User: What is the target, and where does the binder sit?

Reply: It is the UPF0301 protein F2799_07355 from an Actinomycetes bacterium, possibly just one domain of it. A helical minibinder of 69 residues lies across target strands bearing His29, Leu36 and Val75, and loops bearing Met71, Glu73, Thr100 and His120. All structures and outcomes here are computed predictions, untested by experiment.

User: Here is the target: MDSMRGQLLIASPAILDPNFRRAVILIGHHDEQGALGVVINRPAGTSVADAAPPVAEMIGDGELHLGGPVMPEAVVIVAEFQRPEDAAILAFDNVGVLATDTPAEQVGEKTTRIRAFAGHAGWSAGQLDEEMERADWVVTPANADTVFADDLEKLWATVLTQLGGSYELLARMPDDPSLN

And the starting binder, our first reference: MRFFDLYKNNKPFLKLMLDSIRQFLELLIEENKEKGEELKEKYKDVKSYSDEEKVEAMEEVYEAYQEAQ

A model of the two together, with the target as the first chain:
């Protein structure tokens, strides 16, 4: 199976796991050993300054997001970089992970958009490949405007609707599968 | 820890893990200053470690943090 790096995984309506129900996930890495991603459409309900003051000192305050269930105590910083080589992990184009040991005075010159995520999503060897074979995920290339979108509540339905065709029907399926 | 074994053979995961070690050391210092400062000094050069040694460092730091809670 081809790498899903730089793709968005959009949860099918059949996914009911609370960690991933209606999730939109940016895949930062995928190979034979596993995959790494962040959920991009889940606000944490708290600010970065309140939850992780050292991160706010580094990147400025903003809304904290829930990136996934793995190590939720650690922040993953996703940024749009001026130069792709400055990303610690490059997901696509000029979007990737900013190392938290980056000197604060360098952040503004290296990045144009930035978002903090508590925790991340991980897949073991072969796991994402099997989930793809089961059609658990709709896949589309990521773009920076989606990764840094403001209207997160509607993002899942918005990205499906933008794909058109049968994906628009998928976007309209009710939350409760028993209503089908 | 089987969870961290995923990281040792995958360079992007290893980079994320190293970044996480730094964050967990600061969290540990807040919960148990003596243990946190001990491990921070022990692992001050962790970036130069082999991939297996980096995984072992993360396991120790993570377990110490979990115990301190």

What about the binder mutations D19N, Q23R and F24I? Asp19 hydrogen-bonds to target Thr100, Gln23 to the Val75 backbone, and Phe24 rests against Met71, Glu73 and Ala74.

Reply: The mutant shows a large predicted loss, with no reliable placement on the target. Disturbing several central contacts together probably costs too much.

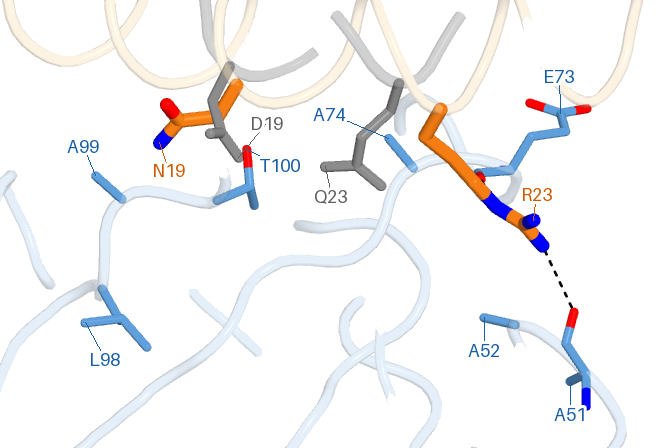
D19N and Q23R near target Glu73, Ala74 and Thr100, with old side chains gray, new ones orange and target residues blue. In every panel, a dashed line is a polar contact in that particular model; the text counts only contacts that most of the models share.

User: And F4D with F24Y? Both phenylalanines touch target Met71.

Reply: Predicted affinity increases, making this the reference. Asp4 leaves the interface, while Tyr24 keeps the ring's contacts and hydrogen-bonds to target Glu73 and the backbones of Met71 and Glu73. The added hydroxyl plausibly anchors this loop, though F4D may contribute.

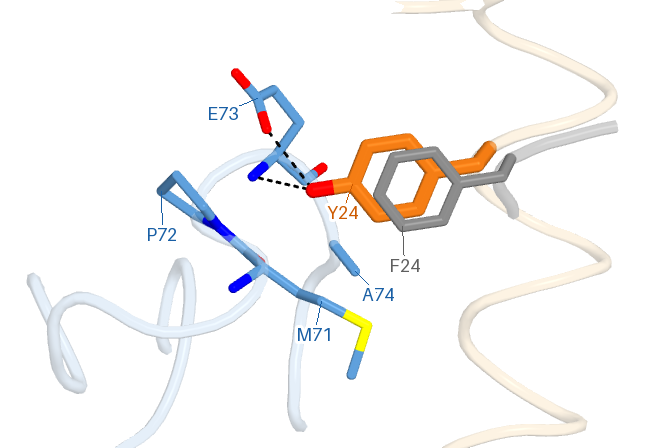
F24Y beside target Met71 to Ala74.

User: Next are D5E, Y24I and Y62F. Asp5 grazes target Ser124, Tyr62 grazes Pro72 and Glu73, and Tyr24 holds the Met71 loop.

Reply: Predicted affinity decreases sharply, and the binding mode becomes uncertain. Isoleucine has neither ring nor hydroxyl, so I suspect Y24I most.

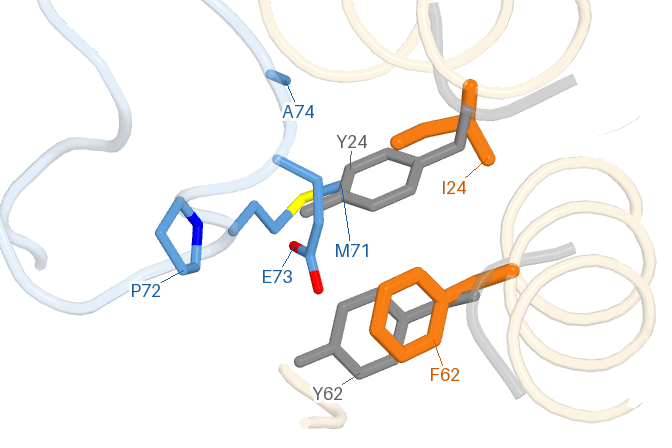
Y24I and Y62F beside target Met71 to Ala74.

User: What of L6Q and R22I? Leu6 lies against target Val70 and Gly122 to Ser124; Arg22 hydrogen-bonds to Thr100 and touches Asp101.

Reply: That is a predicted loss. Gln6 only skims the target and Ile22 loses contact. Both swaps seem mismatched: one removes nonpolar packing, the other a positive charge beside an acidic residue.

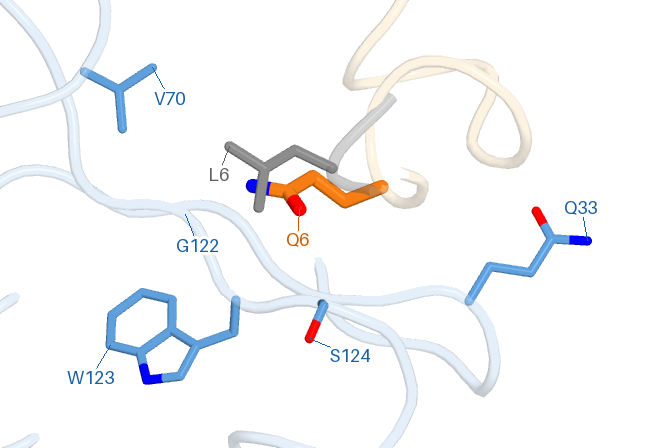
L6Q near target Val70, Trp123 and Ser124.

User: How about P12V, L16Q and Y24R? Pro12 meets target His29 and Ile89, Leu16 meets Leu36, Val76 and His120, and Tyr24 grips its loop.

Reply: The predicted loss is large, and no dependable complex emerges. Polar glutamine probably suits Leu16's largely nonpolar surroundings poorly, and arginine is unlikely to reproduce Tyr24's fit.

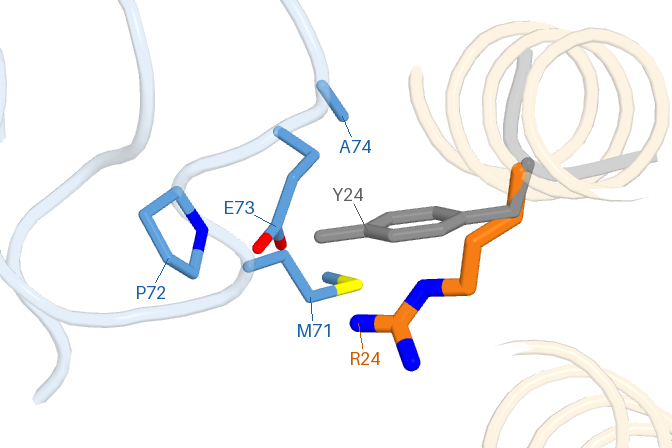
Y24R, overlaid on the earlier pose, beside target Met71 to Ala74.

User: Consider L14I, K15I and S20L. Leu14 has no lasting target contact, Lys15 hydrogen-bonds to the target's Ala88 backbone, and Ser20 touches Met71.

Reply: A predicted gain makes this mutant the reference. Ile14 stays clear of the target, Ile15 nestles against Ala88 and Ile89, and Leu20 keeps the Met71 contact, which binder Tyr62 now joins. Burying more nonpolar surface may outweigh the lost hydrogen bond, though no single mutation can claim the credit.

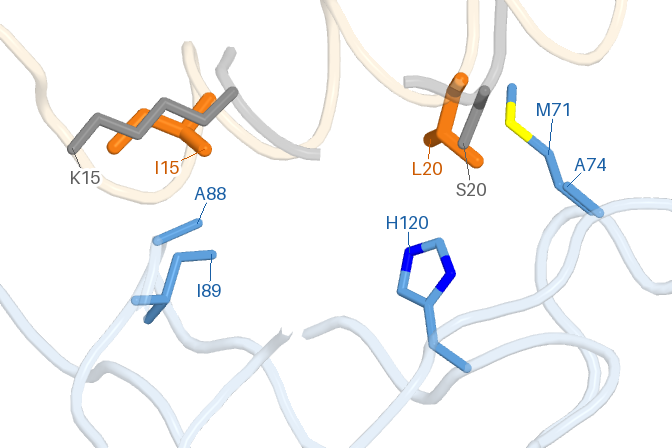
S20L and K15I near target Met71, Ala88 and Ile89.

User: Then I14L, I15P and R22N? Ile14 is off the interface, Ile15 covers target Ala88 and Ile89, and Arg22 forms a salt bridge with Asp101.

Reply: Predicted affinity decreases and the binder shifts. Leu14 remains out of contact, Pro15 retains only Ile89, and Asn22 loses touch. Proline may distort the helix, while short, neutral asparagine cannot replace the salt bridge.

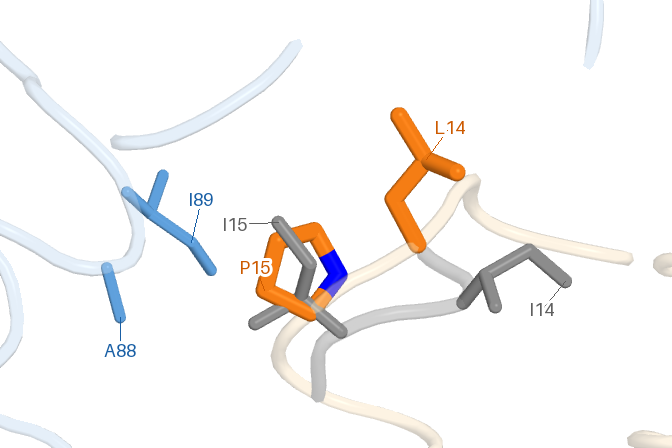
I15P and I14L, with target Ala88 and Ile89.

User: What do P12L, L27M and Y62N do? Pro12 touches target His29 and Ile89, Leu27 touches Glu73, and Tyr62 touches Met71.

Reply: They bring a large predicted loss. The binder moves: Leu12 keeps only His29, Met27 still meets Glu73, and Asn62 hardly reaches Met71. Binder Tyr24 also loses its bond to the Met71 backbone, suggesting that it depends on the surrounding fit.

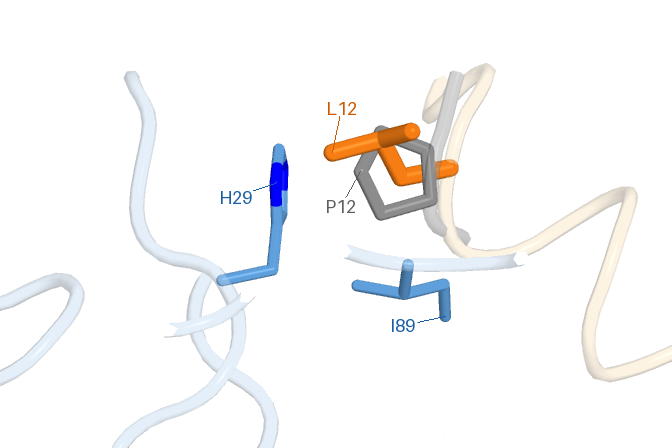
P12L beside target His29 and Ile89.

User: And D4G, F13N and L20W? Asp4 is away from the target, Phe13 spans its His29 and Gln33 to Leu36, and Leu20 meets Met71.

Reply: Predicted affinity decreases steeply. In a shifted pose, Gly4 makes no contact, Asn13 merely brushes the target, and Trp20 reaches Leu36, Met71 and His120. Tryptophan's extra contacts apparently cannot offset the missing phenyl ring, or its bulk displaces the helix.

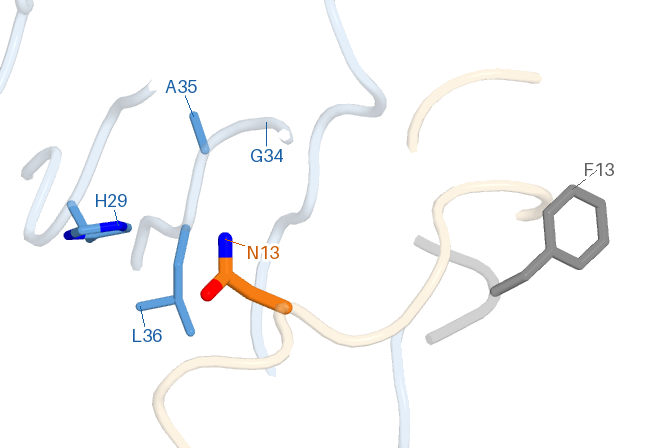
F13N near target His29 and Leu36, with the old binder overlaid on the new pose.

User: What about D4Y, K11Q and Y24M? Asp4 touches nothing on the target, Lys11 grazes its Gln33, and Tyr24 bonds to the Met71 loop.

Reply: This gives a large predicted loss. Tyr4 and Gln11 make no stable contact, and Met24 keeps only Met71. With the other positions so peripheral, the lost tyrosine ring and hydrogen bonds are the likeliest cause.

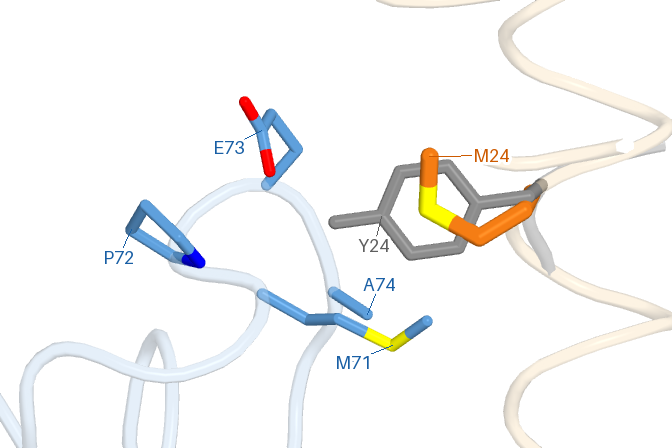
Y24M beside target Met71 to Ala74.

User: Take M1V, D5L and I21M. None of the old residues consistently touches the target.

Reply: Predicted affinity increases, and the reference moves to this mutant. Leu5 reaches target Leu90, and binder Gln23 gains packing against Val75. The leucine pair plausibly extends the nonpolar interface, although Val1 and Met21, both out of contact, could act indirectly.

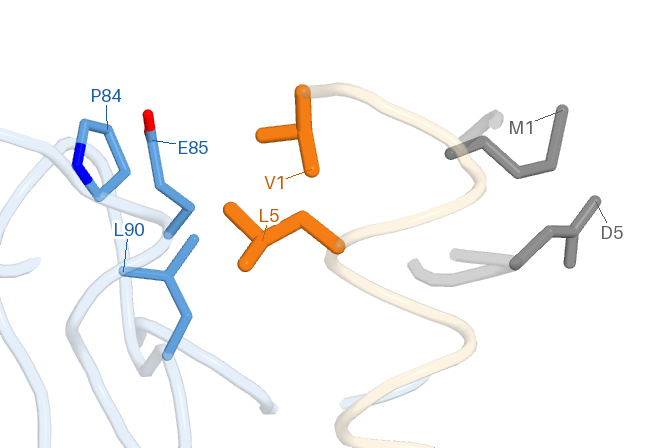
D5L and M1V with target Pro84, Glu85 and Leu90, the old binder overlaid on the new pose.

User: How do F13M and Y24G fare? Phe13 rests on target Leu36, and Tyr24 still holds Met71, Glu73 and Ala74.

Reply: The predicted loss is severe, and the binder repositions. Met13 touches target Gly34 to Leu36, but Gly24 touches nothing. Glycine removes the whole anchor and tends to loosen helices, so it is the stronger suspect.

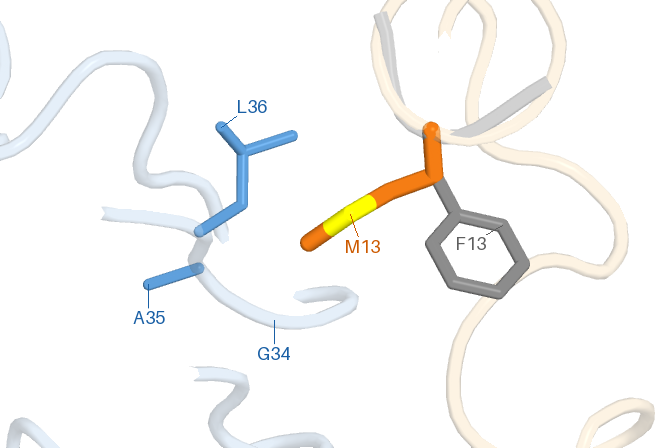
F13M beside target Gly34, Ala35 and Leu36.

User: And L27S with Y62F? Leu27 leans on target Glu73, and Tyr62 on Met71.

Reply: Here predicted affinity decreases greatly. The pose moves, Ser27 loses contact, and Phe62 only brushes Met71. Binder Tyr24 again loses its Met71 backbone bond, so these neighbors may brace it.

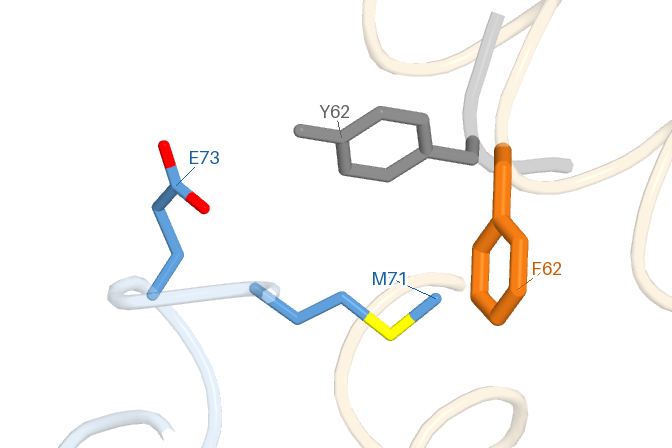
Y62F near target Met71 and Glu73.

User: What of L20E, Y24A and Y65L? Leu20 now lightly touches target Met71, Ala74 to Val76 and His120; Tyr24 and Tyr65 both meet Glu73.

Reply: The outcome is a large predicted loss. Glu20 touches Met71 and Ala74 and hydrogen-bonds to His120, but Ala24 and Leu65 lose contact. The new bond probably cannot repay losing both rings and placing a charge among nonpolar residues.

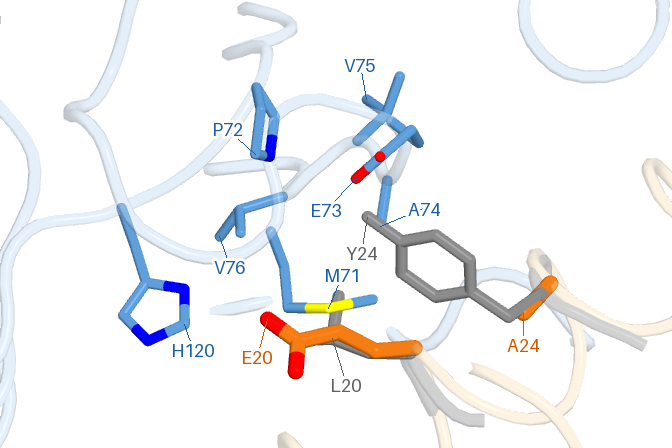
L20E and Y24A near target Met71, Glu73 and His120.

User: And L16F, R22N and Y24W? Leu16 contacts target Leu36 and His120, Arg22 pairs with Asp101, and Tyr24 fits the Met71 loop.

Reply: Predicted affinity decreases heavily, with no trustworthy docked arrangement. The larger rings may crowd the interface, while asparagine gives up the charge pair.

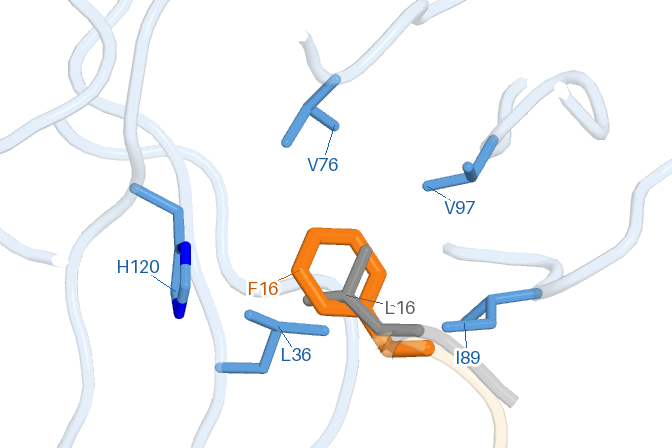
L16F among target Leu36, Val76, Ile89 and His120.

User: Which design comes out best?

Reply: The reference carrying M1V, F4D, D5L, L14I, K15I, S20L, I21M and F24Y. It shows a large predicted gain over the start, with a confidently modelled interface.

Its sequence is: VRFDLLYKNNKPFIILMLDLMRQYLELLIEENKEKGEELKEKYKDVKSYSDEEKVEAMEEVYEAYQEAQ

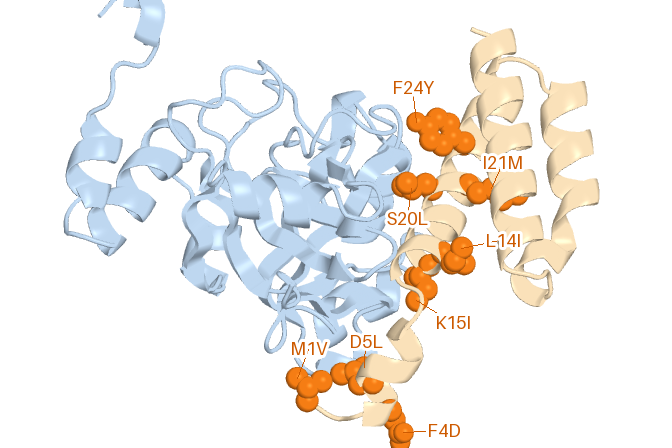
The whole final complex, target pale blue and binder pale orange, with side chains changed from the start as orange spheres.

User: So what does this target want from a binder?

Reply: The predictions favor tyrosine at binder position 24, packing and hydrogen-bonding against the target's Met71 to Ala74 loop, flanked by binder Leu27, Met58, Tyr62 and Tyr65. They favor nonpolar binder side chains along the strands: Pro12 and Ile15 at target Ile89, Phe13 and Leu16 at Leu36, and Leu5 at Leu90, plus Leu20 near Met71. Polar contacts complete the interface, with binder Asp19 at target Thr100, Arg22 at Asp101 and Gln23 at the Val75 backbone.

They disfavor replacing Tyr24, shrinking its neighbors, removing Arg22's charge, adding proline or glycine within that helix, and placing bulky rings or strongly polar groups at 16 and 20. Since the mutations always come in combination, each preference remains an inference.